# Shaping an antibody against a FabZ family dehydratase

The surface this antibody covers runs across helices, strands and loops, mixing hydrophobic side chains with acidic ones and exposed backbone. It belongs to a 3-hydroxyacyl-ACP dehydratase FabZ family protein from Acetobacteraceae.

Target sequence: MRLETFEMLDRVTERTETRIATACRVPEESPVFEGHFPGYPLLPGVLMVEIMAQTAGWLMVERSGRTRMAVLAKVGEAKLRGQVRPGAALTAVAELIHDGSGYAVLRGELSEGTQKVAEVELTLKTFPFPVPELREAVVRRAEVLGL

Starting antibody Fv: VH: QVQLQESGPGLVKPSETLSLTCTVSGGSVSDYKYFWGWIRQPPGKGLEWIGSINFVEETNYNPSLKSRVTISVDTSKNQFSLKMNSMTAADTAVYYCARAKNRSIFSPRFSLLSGAEYWGQGTLVTVSS VL: QSALTQPPSVSGAPGQRVAISCTGSSAYIGGGNFVHWYQQLPRTAPKLLIYGNSNRRSGVPDRFSGSQSGTSASLVITGLQPEDEADYFCQSADALRGITVFGTGTKVTVL

Here is the predicted structure of the unmutated complex.
Amino acid sequence: MRLETFEMLDRVTERTETRIATACRVPEESPVFEGHFPGYPLLPGVLMVEIMAQTAGWLMVERSGRTRMAVLAKVGEAKLRGQVRPGAALTAVAELIHDGSGYAVLRGELSEGTQKVAEVELTLKTFPFPVPELREAVVRRAEVLGL
Amino acid sequence: QVQLQESGPGLVKPSETLSLTCTVSGGSVSDYKYFWGWIRQPPGKGLEWIGSINFVEETNYNPSLKSRVTISVDTSKNQFSLKMNSMTAADTAVYYCARAKNRSIFSPRFSLLSGAEYWGQGTLVTVSS
Amino acid sequence: QSALTQPPSVSGAPGQRVAISCTGSSAYIGGGNFVHWYQQLPRTAPKLLIYGNSNRRSGVPDRFSGSQSGTSASLVITGLQPEDEADYFCQSADALRGITVFGTGTKVTVL
């Protein structure tokens, strides 16, 4: 995981037609932690949402047979249930609630071990890849993630 | 090197619609690695973000301006545009277009965390009764 | 009212240190946001100076530095030079709401 480049996921660990799980490790050091918070570094909630959003995006890409893109359109009620420190090993799960025409609704969860630290409802917009180069980049990233 | 150039009328009458265009050269307005914004500055005052558009044409607008603003892309001309309805004297400003990096292909709105690396020269728009 | 507040002006003699604060709510500073700083010379477009709280853009002198603590960010200019006389703006975003804002601006005067 590299917070400054939004490379949030290290690996996909499980996938079905309606569910995906990913793993990542929070870095020990990042510029993000200097301001959040001095003396008590924590992973910000917005980045916890991004982990779950990227996880959800990958479900929708793979579900389409890599013919369609997905982008975050709406963040529902986010529940931040625990603190996440540098070095934490995290698991994210996204589960499909509704697959609409041109959009999808998913439930995201983030956990450290057995403790759930966040959950959120996500709405993604889906559409064909706008250019072949983007699809090629997504395919290369999917291979890095083990898809 | 990318260059941005604003174009449009320098004078607009009250209640009319402002229409500005930003022409992109040395790059593509449809490049997924970037998003595009409009910022204005009244003479002698600070910067005010108007809104942005990303590679999937999703827009984000300043809530105080949202009811009057439309940002759009014309990929065939390599341009993006600003329309602002119901202009008043308070809208007199230098208008800038700008480019920033898209940080996440799945979450383009998190790209608003990026700084604007390239700016146009700006164009003064005067609203005169 | 801007969500990011800066002092209207600061001044210093050549060679001195000046600091510019940028304060806001946790939605904009200290909540996983990044603070950016722009220099605007008279009658020119703003130029990105510092990005991601503390990173200098290529070509920016080492005398410019940025930092963030709590709900406050700071731009520091050491060894103040006459060419540093300009307006300076901070910027941050509430990415979840899809809103970015600029600070109120600070005029730096070199005495």

All structures and binding changes here are computed predictions, not laboratory measurements. Numbering is sequential along each chain, rather than following an antibody scheme. Each design is built from, and compared with, the best so far, called the template.

## 1. Heavy-chain S104L and I105V, light-chain G32S

What these substitutions do is sharply reduce predicted binding. In the template, heavy-chain S104 hydrogen-bonds to target E50 and touches target F6, heavy-chain I105 meets target L134, and light-chain G32 grazes the surface. Leucine cannot make serine's side-chain hydrogen bond, a plausible cost, but the design yields no reliable pose to inspect.

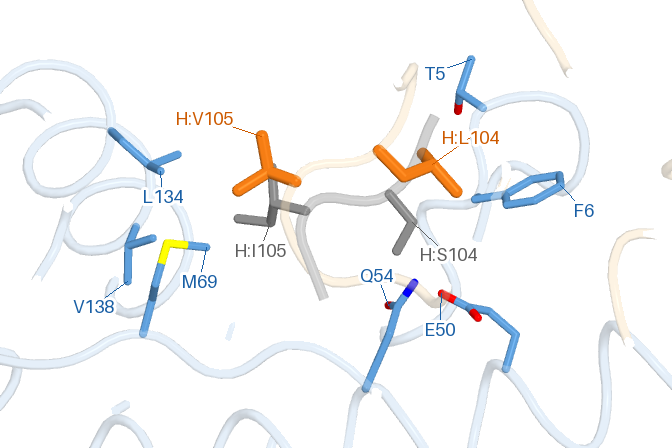
Heavy-chain S104L and I105V near target F6, E50 and L134, with old side chains gray, new ones orange and target residues blue. The close-ups each come from a single predicted structure, whose polar contacts are dashed; the text counts only contacts that most of the models share.

## 2. Heavy-chain Y32M and F110Y

Modeling suggests that this pair costs the antibody much of its affinity. Heavy-chain Y32 originally rests on target L134, and heavy-chain F110 sits among target F6, V46, V49 and E50. Tyrosine's hydroxyl may fit that largely nonpolar site poorly, though the new complex is too uncertain to tell.

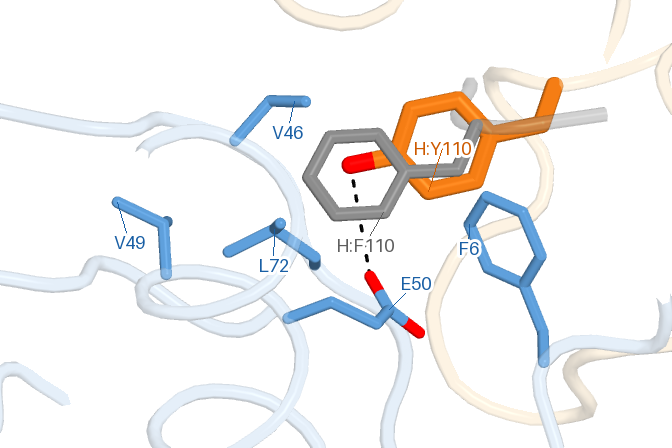
Heavy-chain F110Y among target F6, V46, V49, E50 and L72.

## 3. Heavy-chain F106A and F110W, light-chain G31L

Swap these in and the antibody ends up a far weaker predicted binder, with no dependable placement. The template's heavy-chain F106 lies against target Q54, G57, W58 and V61. Alanine removes that ring, while the other substitutions add bulk near target V46. Either a cavity or crowding could be responsible.

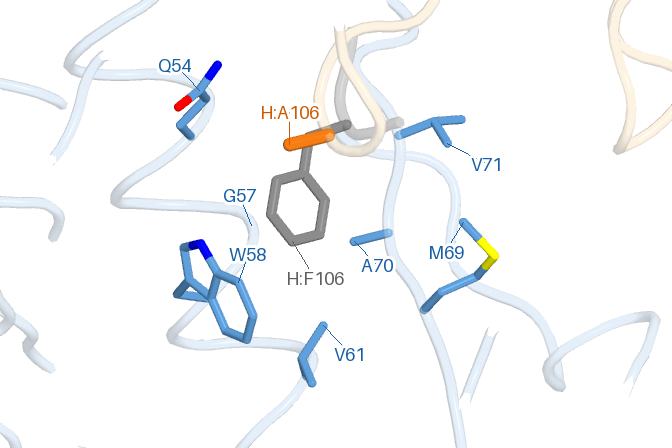
Heavy-chain F106A beside target Q54, G57, W58 and V61.

## 4. Heavy-chain E58M, light-chain R57P and D94N

This combination is probably neutral for predicted binding. Heavy-chain E58 only skims target L72 and A73, whereas methionine settles against target V71. Neither light-chain position holds a contact before or after. The added hydrophobic contact brings no evident net gain, and the template stays.

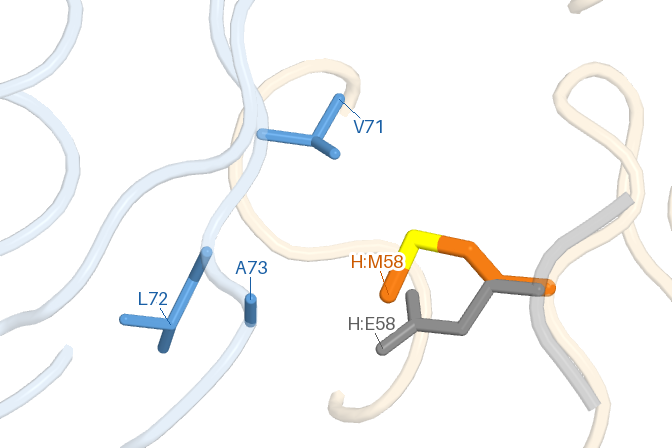
Heavy-chain E58M near target V71, L72 and A73.

## 5. Heavy-chain R103E, light-chain F34L

Adding these substitutions should, by prediction, make binding tighter. Heavy-chain E103 keeps arginine's contact with target F6 but gives up its hydrogen bond to the target E4 backbone. Light-chain L34 reaches target P31 as well as V32, and light-chain N53 gains a hydrogen bond to the target P31 backbone, although heavy-chain R109 loses one to target A73.

Leucine may let the light chain nestle closer, but its effect is not isolated. This becomes the template.

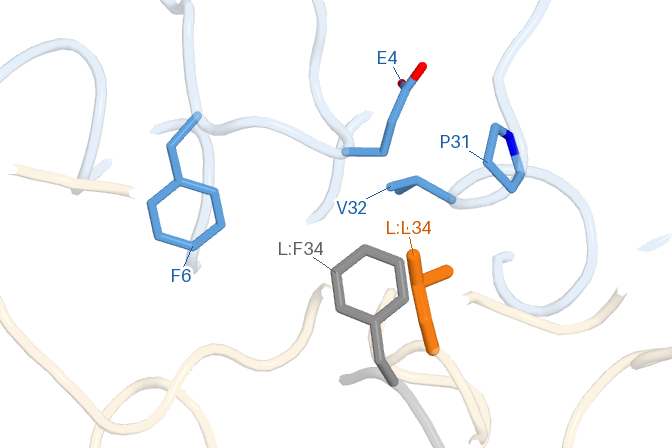
Light-chain F34L with target E4, F6, P31 and V32.

## 6. Light-chain N55K, D94N and A95W

Under these substitutions, the modeled interface becomes stronger. Light-chain A95 hardly reaches target V46, but tryptophan spreads across target F6, V46 and V49. The other two positions make no lasting contact, so covering this hydrophobic patch is the likeliest explanation, though unproven. All three substitutions carry forward.

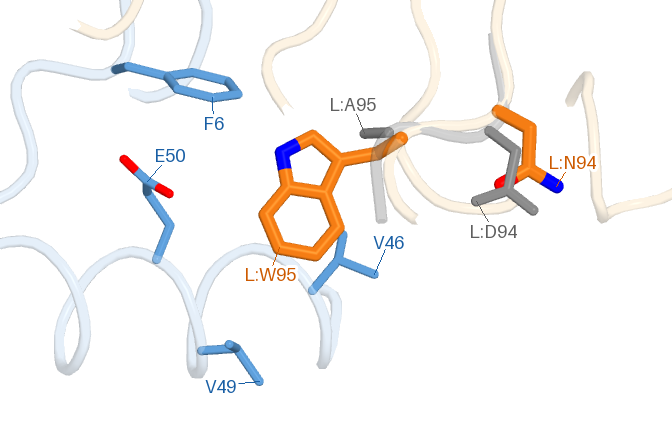
Light-chain A95W and D94N near target F6, V46, V49 and E50.

## 7. Heavy-chain F106G and S107N

The effect of this pair is a steep drop in predicted binding. Glycine strips away the heavy-chain F106 ring that covers the target helix around G57. Asparagine replaces a serine that hydrogen-bonds to target E50 and touches target L72. Both changes could matter, and no trustworthy pose emerges.

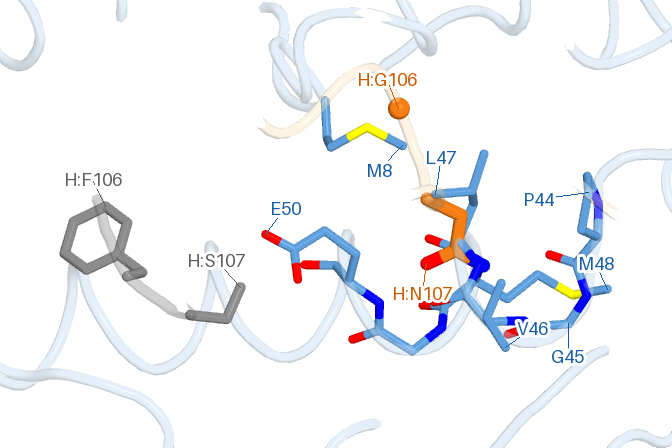
Heavy-chain F106G and S107N laid onto the template's pose, with target residues P44 through E50.

## 8. Light-chain K55Y and W95V

Modeling points to a large loss of affinity with these substitutions. Light-chain Y55 finds target P31, where lysine had no stable contact, but light-chain V95 loses tryptophan's hold on target F6, V46 and V49. Valine is hydrophobic too, so reach seems to matter here.

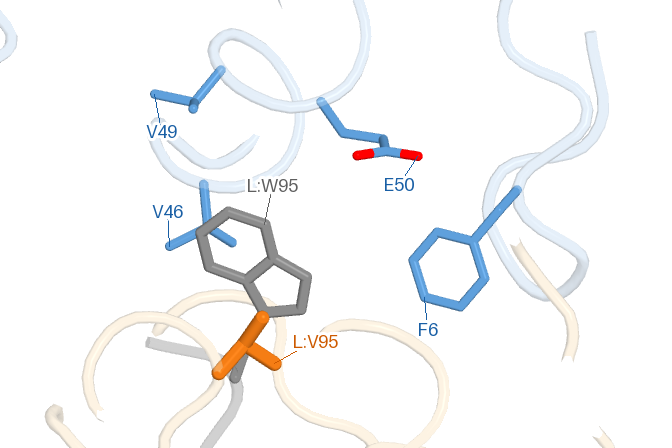
Light-chain W95V beside target F6, V46, V49 and E50.

## 9. Heavy-chain S104Y and F106W, light-chain G32S

Make these swaps and predicted binding ends up much weaker. Heavy-chain Y104 still touches target F6 but lacks the hydrogen bond to target E50. Heavy-chain W106 leaves phenylalanine's site for target V138, losing the backbone bond to target L72. Light-chain S32 picks up target F6 and L47, while light-chain L34 lets go of target P31 and V32. The larger side chains may not fit the original arrangement.

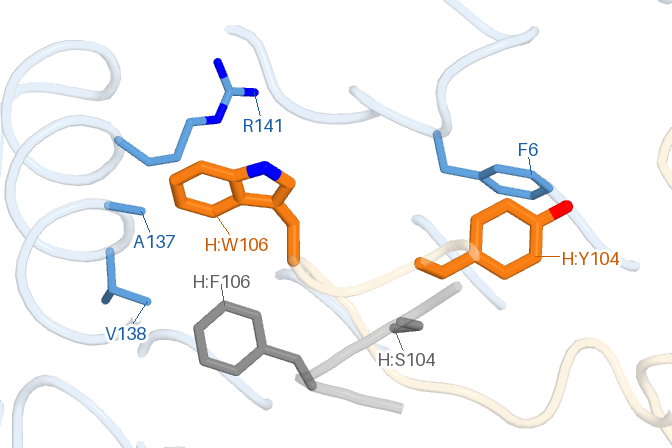
Heavy-chain F106W and S104Y with target F6, A137, V138 and R141, the template laid onto the new pose.

## 10. Heavy-chain F106V, light-chain G30A

The prediction for this pair is a much worse binder. Heavy-chain V106 preserves the backbone bond to target L72 and touches target A53 and Q54, but no longer reaches G57, W58, V61 or M69. Light-chain A30 loses glycine's faint contact around target H36. The backbone bond alone appears insufficient.

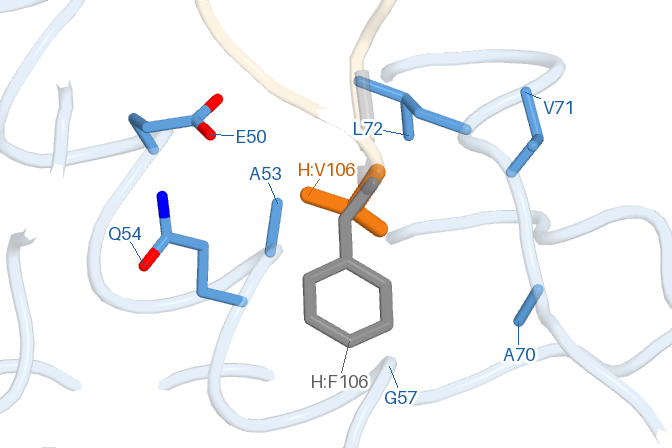
Heavy-chain F106V near target A53, Q54, G57 and L72.

## 11. Heavy-chain Y32P, light-chain K55I and L96F

Adding these is expected to weaken binding greatly. Heavy-chain P32 loses target L134, light-chain I55 merely brushes the surface, and light-chain F96 trades target V46 for V49, V75 and A78. The antibody shifts, pulling light-chain L34 and N53 off target P31. The new contacts apparently do not repay the lost ones.

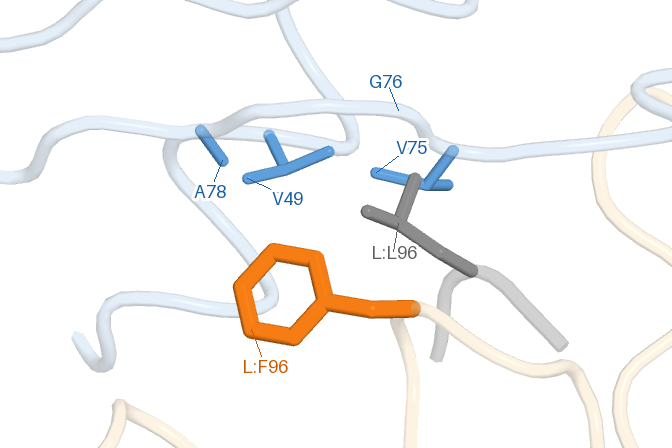
Light-chain L96F with target V49, V75, G76 and A78, the template laid onto the new pose.

## 12. Heavy-chain Y32Q and V56I, light-chain G52N

With these substitutions, the computed interface becomes far weaker. Heavy-chain Q32 still meets target L134, heavy-chain I56 keeps target F127 and adds V71, and light-chain position 52 remains marginal. Heavy-chain I105 slips off target L134, but the contacts do not explain so large a drop.

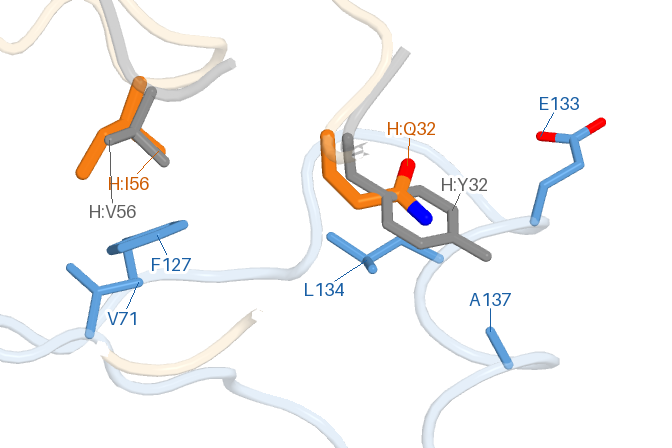
Heavy-chain V56I and Y32Q near target V71, F127 and L134.

## 13. Heavy-chain E103R, light-chain W95A

What these two reversions do is reduce predicted binding. Heavy-chain R103 keeps target F6 but loses T5, and light-chain A95 retreats to a glancing touch on target V46. Heavy-chain F110 gains contact with target F6 and V46, perhaps partly compensating. As in design 8, the loss fits a role for tryptophan without isolating it.

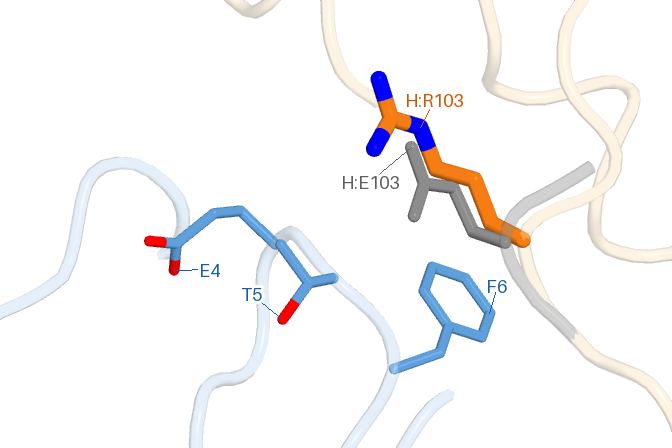
Heavy-chain E103R beside target E4, T5 and F6.

## 14. Heavy-chain K33R and F35I

Modeling suggests that the antibody gains affinity from this pair. Neither position consistently touches the target before or after, and light-chain Q68 loses target G35, so the contacts offer no explanation. An indirect effect on loop shape is possible. This design is the new template.

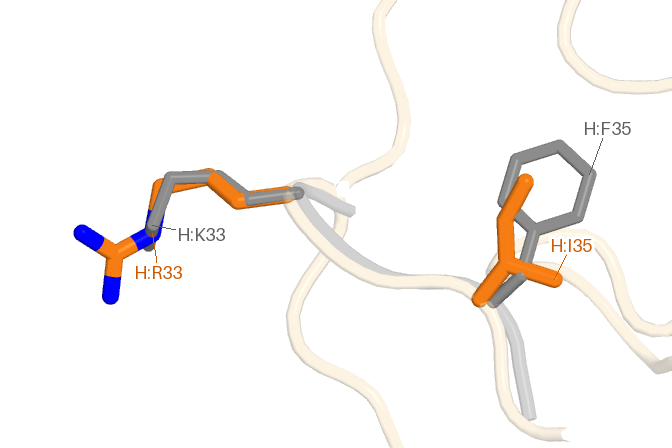
Heavy-chain K33R and F35I, with no target residue close enough to draw.

## 15. Heavy-chain A100G and N102S, light-chain R57P

Swap these in and the antibody ends up a stronger predicted binder. None of these positions engages the target, with either the old or the new residue. Elsewhere, heavy-chain R109 gains target L72, heavy-chain F110 gains target V46, and light-chain Q68 recovers target G35, while light-chain L34 loses target E4. The heavy-chain CDR3 loop may be settling differently. All three substitutions are kept.

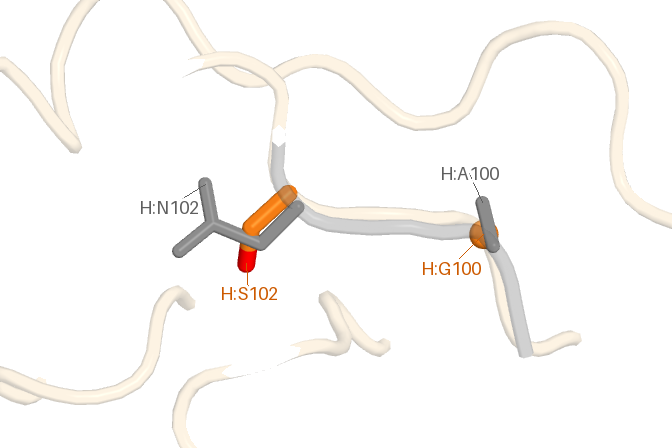
Heavy-chain A100G and N102S, with no target residue near enough to show.

## What this target wants from a binder

Design 15 is the best overall, with far better predicted binding than the start. It carries heavy-chain K33R, F35I, A100G, N102S and R103E, plus light-chain F34L, N55K, R57P, D94N and A95W.

Final sequence: VH: QVQLQESGPGLVKPSETLSLTCTVSGGSVSDYRYIWGWIRQPPGKGLEWIGSINFVEETNYNPSLKSRVTISVDTSKNQFSLKMNSMTAADTAVYYCARGKSESIFSPRFSLLSGAEYWGQGTLVTVSS VL: QSALTQPPSVSGAPGQRVAISCTGSSAYIGGGNLVHWYQQLPRTAPKLLIYGNSKRPSGVPDRFSGSQSGTSASLVITGLQPEDEADYFCQSANWLRGITVFGTGTKVTVL

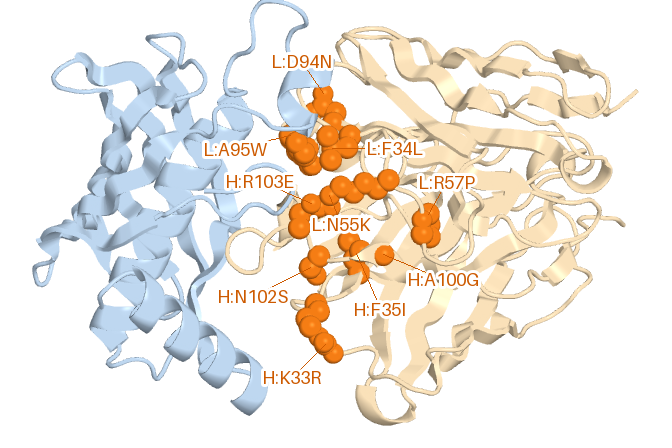
The final complex, with the target pale blue, the antibody pale orange and side chains that differ from the start as orange spheres.

The predictions favor an interface centered on heavy-chain CDR3. Phenylalanine at heavy-chain 106 covers target Q54, G57, W58 and M69 while its backbone bonds to target L72. Heavy-chain F110 meets target F6 and V46, and the small hydroxyl side chains of heavy-chain S104 and S107 hydrogen-bond to target E50. At the edge, heavy-chain Y32 and F55 rest on target L134.

On the light chain, they favor a broad aromatic at 95 over target F6 and V46, leucine at 34 against target P31 and V32, and a polar N53 bonding to target E34 and the P31 backbone. Positions outside the contact surface can help too.

The predictions argue against resizing either central phenylalanine, enlarging those serines, or replacing heavy-chain Y32 or light-chain W95. Every design that does so fares worse, although each carries several substitutions, so the blame at any one position remains an inference.